A nanobody against an actinomycete pyridoxamine 5'-phosphate oxidase

Target oxidase: MSVKVDLDRLSGTLADFTFAYLVTVGDDFRAHTVAVSPVLSGGTFDVGPVGNGTRRNTSAHPDVTLVWPPHDPGGHSLIVDGRGRVDGDAVTVTPVGAVLHRPAPT

Starting nanobody: QVKLEESGGGLVQAGGSLRLSCAASGRFDDVLFIGWFRQTPGKERELVAAIFGRTGGTHYADSVKGRFTISRDNAKSTVYLQMNSLKPEDTAVYYCAALEFFDGERYWGPGTQVTVSS

Predicted complex (target, then binder):
């Protein structure tokens, strides 16, 4: 179940979260996931330095996702889809859409 | 886990068109992308087209760019591949695939045959 989060309200929503995963896709279209501590400034996330594989993926396939896991058990994840850009050894992500997500009951 | 089932394959003359459908069921909101791969005998599956999660970004192999269009109908949980100006080299089994970003697994449909006669 997902609830839309308006992009101009992201900073308030982020107060409930600590760290994130950056999800990128390689040329084989397999997911590559790394832990990051993104900082939102001026509507763009500074993800910080990441490894060569993540940078190659982001350059080749800029559609990326940031996922903040729930702070508390049973809570919502924050998922932000966006466009990634490599700048030196770092990545920035411009958000396109955001949701609060809780897995459907099984 | 998402389950995928393709339809719309068949035999068509060169220059013709087909529209493939990929119906998805199960949990759909954990998917990074849904796309189409194709495989000819003796070769590995190759990406044809993909449509990304919430961004809606699309990606096409160079060999199909301008001829194929991927689209999505979220209300029906269905992804389409419109294939125009078909060539004999487009003959392959076409597989719908989804990538779930929490488990990193690619999930495949059973495939649908597309045959383009000259």
């Amino acid at each position: 179940m997902s609830v839309k989060v308006d992009l101009d309200r992201l900073s308030g929503t982020l107060a409930d979260f600590t760290f994130a995963y950056l999800v990128t896709v390689g040329d084989d279209f397999r997911a590559h996931t790394v832990a990051v501590s993104p900082v939102l400034s001026g509507g763009t996330f500074d993800v910080g330095p990441v490894g060569n594989g993540t940078r190659r993926n982001t350059s080749a396939h800029p559609d990326v996702t940031l996922v903040w896991p729930p702070h508390d058990p049973g809570g919502h994840s924050l998922i932000v889809d966006g466009r990634g850009r490599v700048d030196g050894d770092a990545v920035t992500v411009t958000p396109v859409g955001a949701v609060l997500h809780r897995p459907a009951p099984t | 886990q998402v389950k995928l089932e393709e339809s719309g394959g068949g035999l068509v003359q060169a220059g013709g068109s087909l529209r493939l459908s990929c119906a998805a069921s199960g949990r759909f909101d954990d998917v990074l992308f849904i796309g189409w791969f194709r495989q000819t005998p003796g070769k590995e599956r190759e990406l044809v087209a993909a449509i990304f999660g919430r961004t809606g970004g699309t990606h096409y192999a160079d060999s199909v760019k301008g001829r194929f269009t991927i689209s999505r109908d979220n209300a029906k949980s269905t992804v389409y591949l419109q294939m125009n100006s078909l060539k004999p080299e487009d003959t392959a089994v076409y597989y719908c695939a989804a990538l779930e970003f929490f488990d990193g697994e690619r999930y495949w449909g059973p495939g649908t045959q597309v045959t383009v006669s000259s």

The site lay mostly across the target's β-strands, where Val25, Phe29, Val67 and Ile79 offered hydrophobic surface alongside the charged Arg30, Asp63 and Asp81. Numbering is sequential along each chain and follows no antibody scheme. All structures and binding outcomes here were computed, not measured.

1. The first candidate put leucine in place of Arg54, a CDR2 residue that formed a salt bridge and a backbone hydrogen bond with target Asp81 and lay against Val99. The modelled interaction got weaker. No reliable pose emerged, but losing the charge pair was a plausible cause.

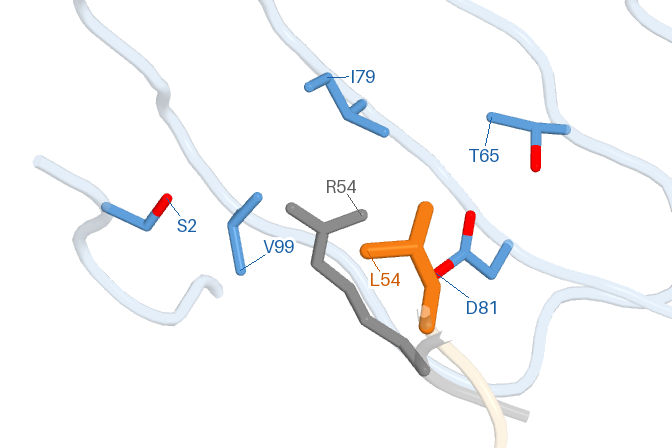
Leucine (new, orange) in place of Arg54 (old, gray), overlaid on the earlier pose near target Asp81 and Val99 (blue). Dashes in these pictures mark polar contacts in a single prediction; the text goes by what most predictions agree on, which may be fewer bonds.

2. Next came aspartate in place of Thr55, which hydrogen-bonded to target Asp63 and touched Asp81, Gly82 and Val96. Predicted binding became much weaker. The nanobody's placement was uncertain; a carboxylate between two target aspartates would probably be repelled.

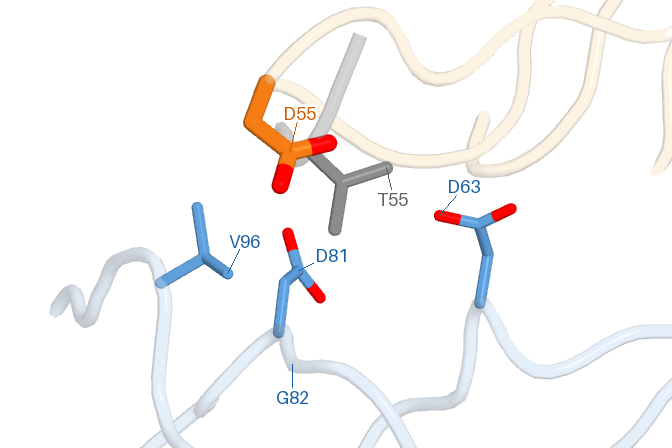
Aspartate in place of Thr55, overlaid on the earlier pose beside target Asp63 and Asp81.

3. This candidate combined serine in place of Phe52, aspartate in place of Gly57 and tyrosine in place of Phe102. On the target, the original residues respectively contacted Phe29 and Asp63, grazed Asp63 and Arg83, and rested on Val67. The modelled interaction weakened sharply, leaving no dependable pose and no way to apportion blame.

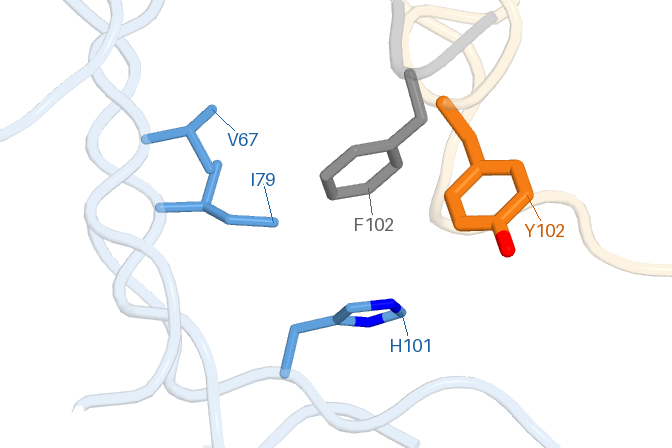
Tyrosine in place of Phe102, overlaid on the earlier pose near target Val67, Ile79 and His101.

4. Lysine went in place of His59, a CDR2 neighbour of target Phe29. Computed strength was essentially unchanged. The lysine lay against target His61, while binder Leu32 gained target Val23 and binder Phe102 lost Val67, perhaps an even trade. The swap was not kept.

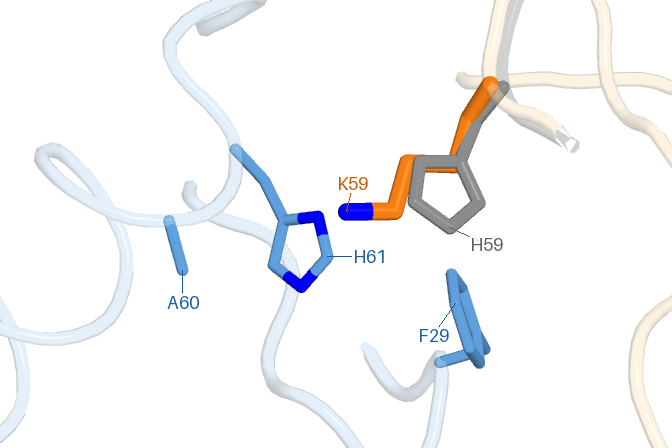
Lysine in place of His59, with target Phe29, Ala60 and His61.

5. Histidine in place of Arg54, the partner of target Asp81, came with isoleucine in place of Leu99 and alanine in place of Arg106. Both CDR3 residues had touched target Arg30; Leu99 also met target Ala31, and Arg106 hydrogen-bonded to the backbone of target Asp28. The result was a weaker modelled interaction. Without a settled pose, the loss of the arginines' polar contacts was only a possible explanation.

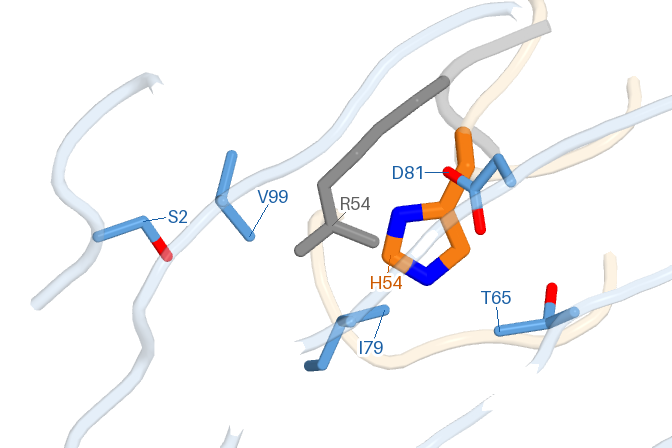
Histidine in place of Arg54, overlaid on the earlier pose near target Asp81 and Val99.

6. Alanine in place of Asp29 accompanied isoleucine in place of both Val31 and Thr55. Asp29 had hydrogen-bonded to target His101 and the Met1 backbone, and Thr55 to target Asp63, whereas Val31 had no consistent partner. Predicted binding weakened. The pose was unresolved, though the swaps removed hydrogen-bonding groups from two loops, which may have mattered.

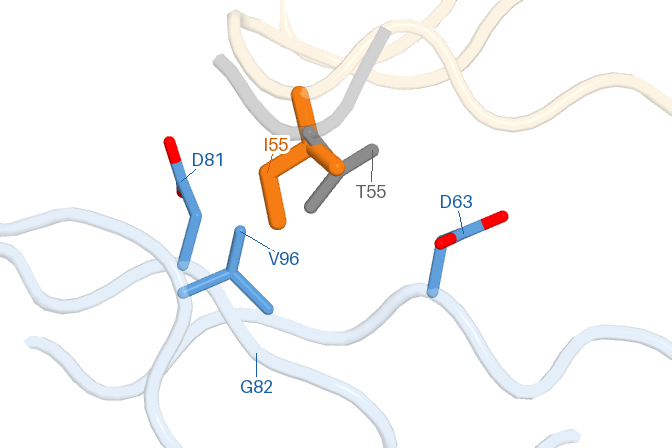
Isoleucine in place of Thr55, with target Asp63, Asp81 and Val96.

7. Leucine was tried in place of Phe52, which sat against target Phe29 and Asp63. The modelled interaction became far weaker, with no convincing pose. A shorter, branched side chain may have fitted poorly where the flat ring had been.

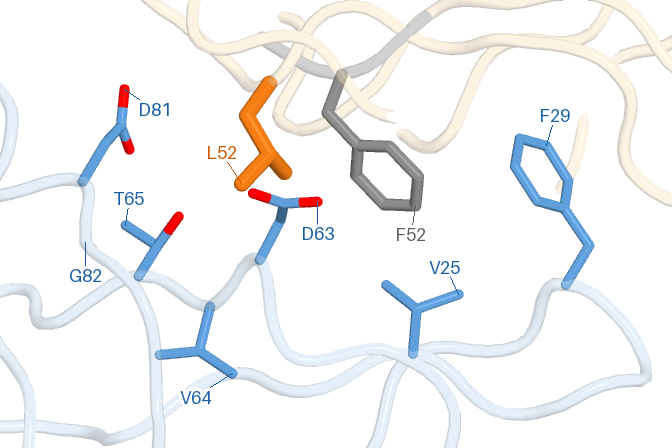
Leucine in place of Phe52, with target Val25, Phe29 and Asp63.

8. The next swap was lysine in place of Gly57, at the edge of contact with target Asp63 and Arg83. Computed binding weakened greatly, and the complex was poorly defined. Possibly CDR2 needed glycine's small size or backbone freedom here.

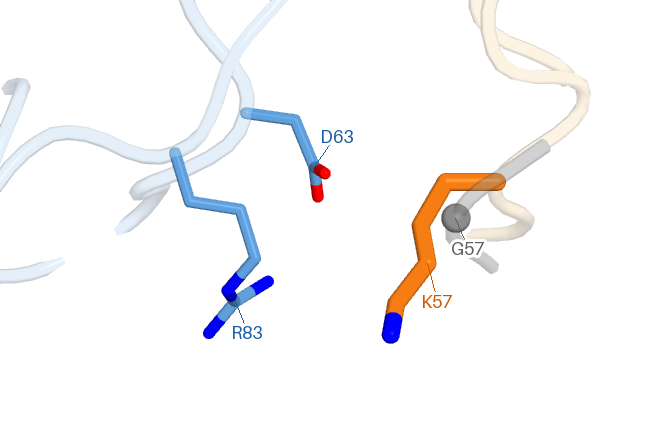
Lysine in place of Gly57, with target Asp63 and Arg83.

9. Leucine in place of Asp30, which brushed target His101, joined isoleucine in place of Thr55 and glutamate in place of Gly57, both near target Asp63. The modelled interaction got weaker, so the starting sequence remained the working design. No pose could be trusted. Replacing the glycine was again a suspect, although this candidate did not isolate it.

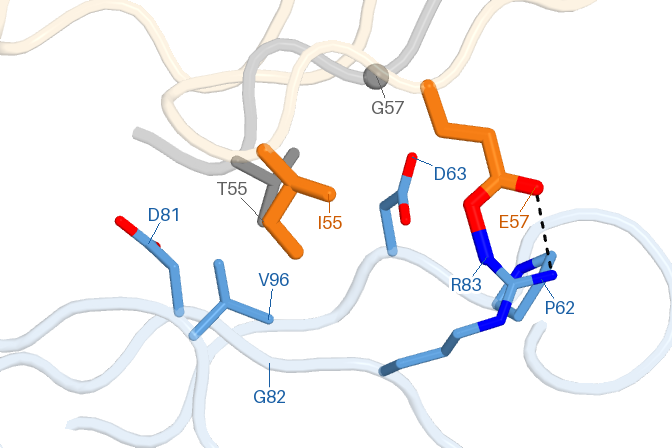
Isoleucine in place of Thr55 and glutamate in place of Gly57, with target Asp63, Asp81 and Arg83.

10. In CDR3, leucine went in place of Phe101, which rested on target Val67 and Ile79. The modelled interaction got much stronger, and this became the working design. Leucine kept both contacts and added target Val23 and Thr65, although binder Leu99 lost target Arg30. The smaller aliphatic side chain probably nestled among these β-branched residues better than a rigid ring.

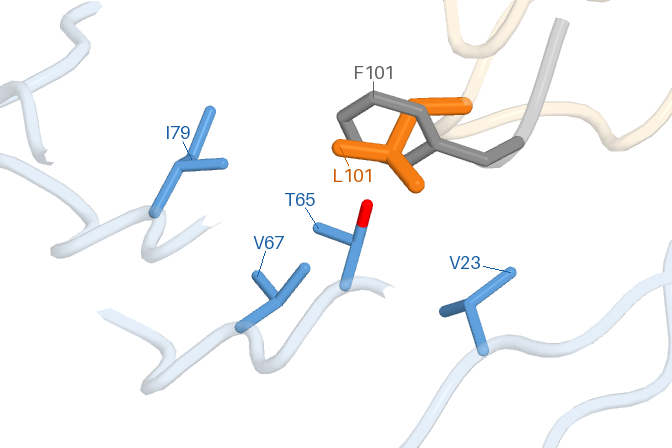
Leucine in place of Phe101, with target Val23, Thr65, Val67 and Ile79.

11. Glutamine was put in place of Arg106, which hydrogen-bonded to the target's Asp28 backbone while close to the similarly charged Arg30. Predicted binding was far weaker. Glutamine bonded to the backbones of target Asp28 and Phe29, and other contacts appeared, but binder Phe52 lost target Val25 and Phe29, and binder Arg54 lost its packing against Asp81. That rearrangement may have outweighed any relief from repulsion.

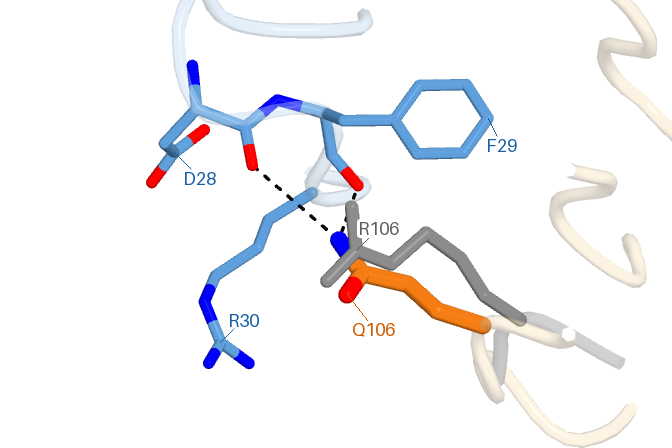
Glutamine in place of Arg106, with target Asp28, Phe29 and Arg30.

12. Methionine in place of Ile34 changed a CDR1 residue with no persistent target contact. The modelled interaction strengthened, and the swap was carried forward. Methionine made no steady contact either, but binder Ala50 now met target Phe29, suggesting an indirect effect through the nanobody's own packing.

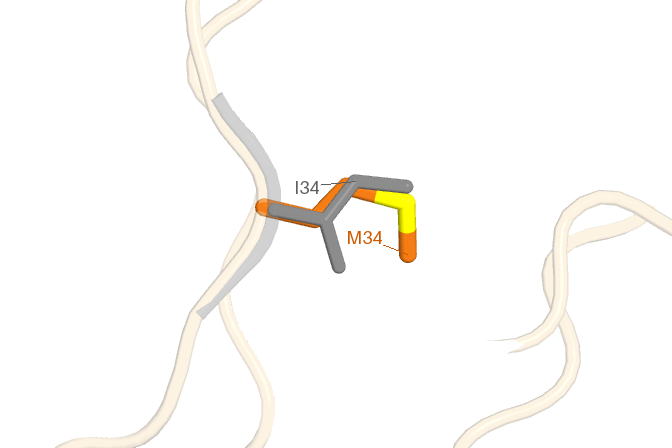
Methionine in place of Ile34, with no target residue near enough to draw.

13. This candidate had tyrosine in place of Phe28, alanine in place of Asp29 and lysine in place of Phe33. Phe28 had lacked a regular partner, Asp29 had touched target His101, and Phe33 had covered target Val25 and Phe29. Computed binding came out weaker. The tyrosine reached target His101 and Pro103, the lysine hydrogen-bonded to target Thr65, and binder Arg27 engaged the target's C-terminal tail. However, binder positions 33, 47 and 59 all left target Phe29, and Leu101 left target Thr65, losses that perhaps exceeded the gains.

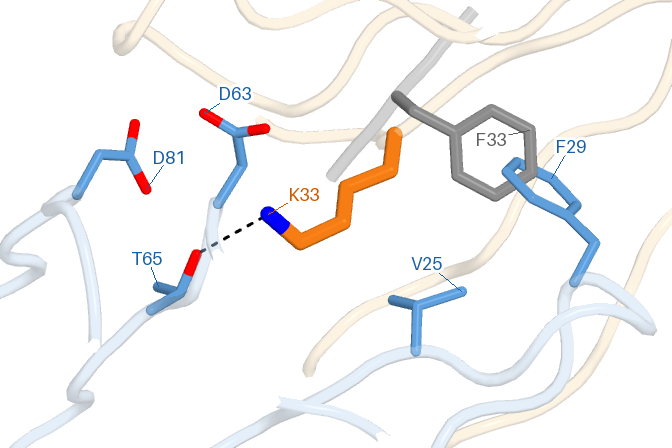
Lysine in place of Phe33, with target Val25, Phe29 and Thr65.

14. Lysine in place of Phe33 was then combined with methionine in place of Phe52 and isoleucine in place of Thr55. Both rings had contacted target Val25 and Phe29; Phe52 also touched target Asp63, the threonine's hydrogen-bond partner. The modelled interaction got stronger, and all three swaps entered the working design. On the target, lysine retained Val25 and Phe29, methionine met Asp63, and isoleucine lay on Asp81 and Val96. Binder Phe37 gained target Asp28 and Phe29, and binder Leu32 gained Thr65. Meanwhile, binder His59 left target Phe29, and Arg54 kept only its salt bridge to target Asp81. The lysine and isoleucine had each appeared in losing combinations, so context probably mattered, and no single swap could take the credit.

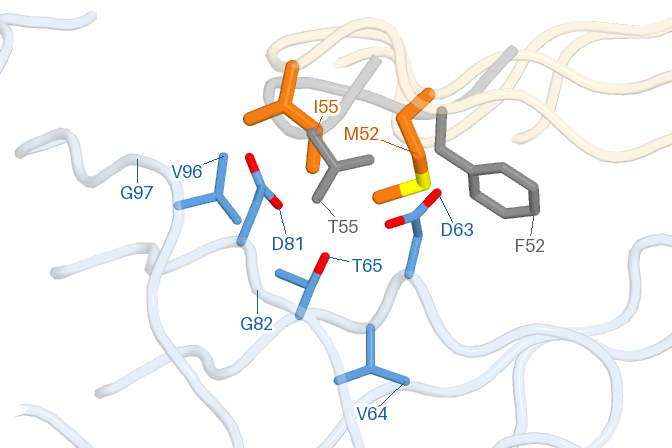
Isoleucine in place of Thr55 and methionine in place of Phe52, with target Asp63, Asp81 and Val96.

15. Isoleucine was tested alone in place of Val31, which had no lasting target contact. Predicted strength stayed about the same, and valine was retained. Isoleucine found no steady partner either, which likely explained the indifference.

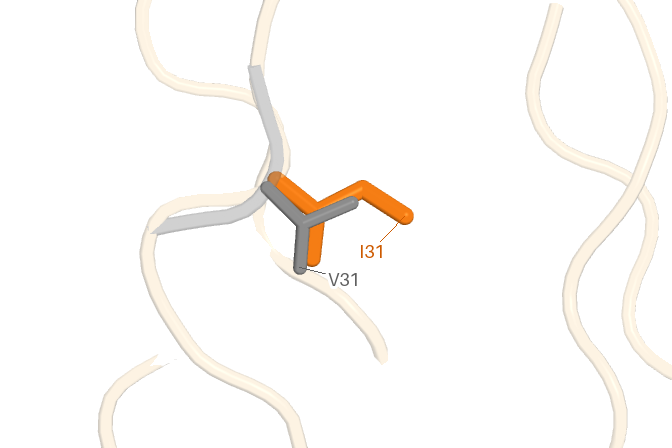
Isoleucine in place of Val31, with no target residue near enough to draw.

16. Leucine went in place of Gly104, a CDR3 residue without a stable target contact. The modelled interaction held roughly level, and the working design kept its glycine. Leucine only skimmed target Ala31 and Thr33, while binder Phe37 picked up target Asp27, apparently too little to matter.

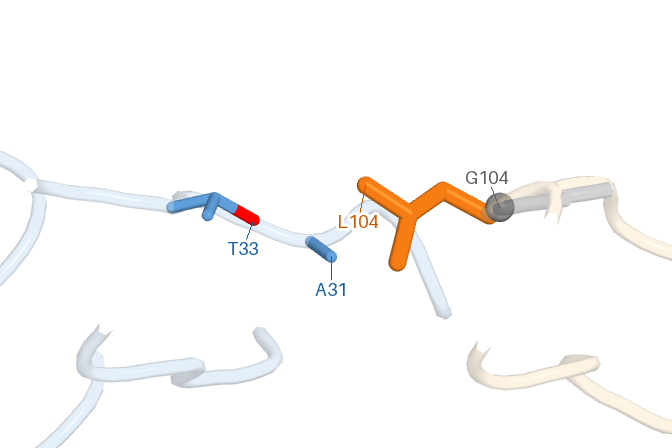
Leucine in place of Gly104, with target Ala31 and Thr33.

The best design was candidate 14, carrying Lys33, Met34, Met52, Ile55 and Leu101. Its interface was confidently predicted, and its modelled interaction was much stronger than the starting nanobody's.

Final nanobody: QVKLEESGGGLVQAGGSLRLSCAASGRFDDVLKMGWFRQTPGKERELVAAIMGRIGGTHYADSVKGRFTISRDNAKSTVYLQMNSLKPEDTAVYYCAALELFDGERYWGPGTQVTVSS

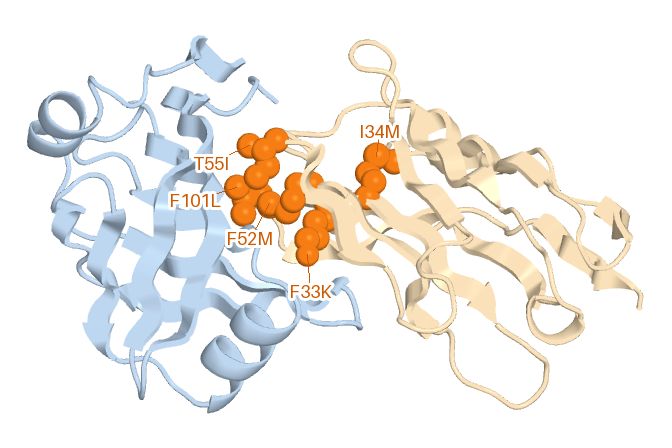
The final complex, with the target pale blue, the binder pale orange and side chains changed from the start as orange spheres.

For this target, the predictions favored a compact aliphatic side chain at binder position 101, with leucine against target Val23, Val67 and Ile79. They also favored surrounding target Phe29 with binder Lys33, Phe37, Leu47, Ala50, Ala97, Leu99 and Arg106, apparently helped indirectly by Met34. Arginine was preferred at binder position 54, paired with target Asp81, and at 106, bonded to the target's Asp28 backbone. Flexible Met52 and hydrophobic Ile55 were supported only as a set with Lys33. The predictions argued against giving the binder an acid at 55, leucine at 52 or a charged residue in place of Gly57, and against trading the packing around target Phe29 for peripheral contacts.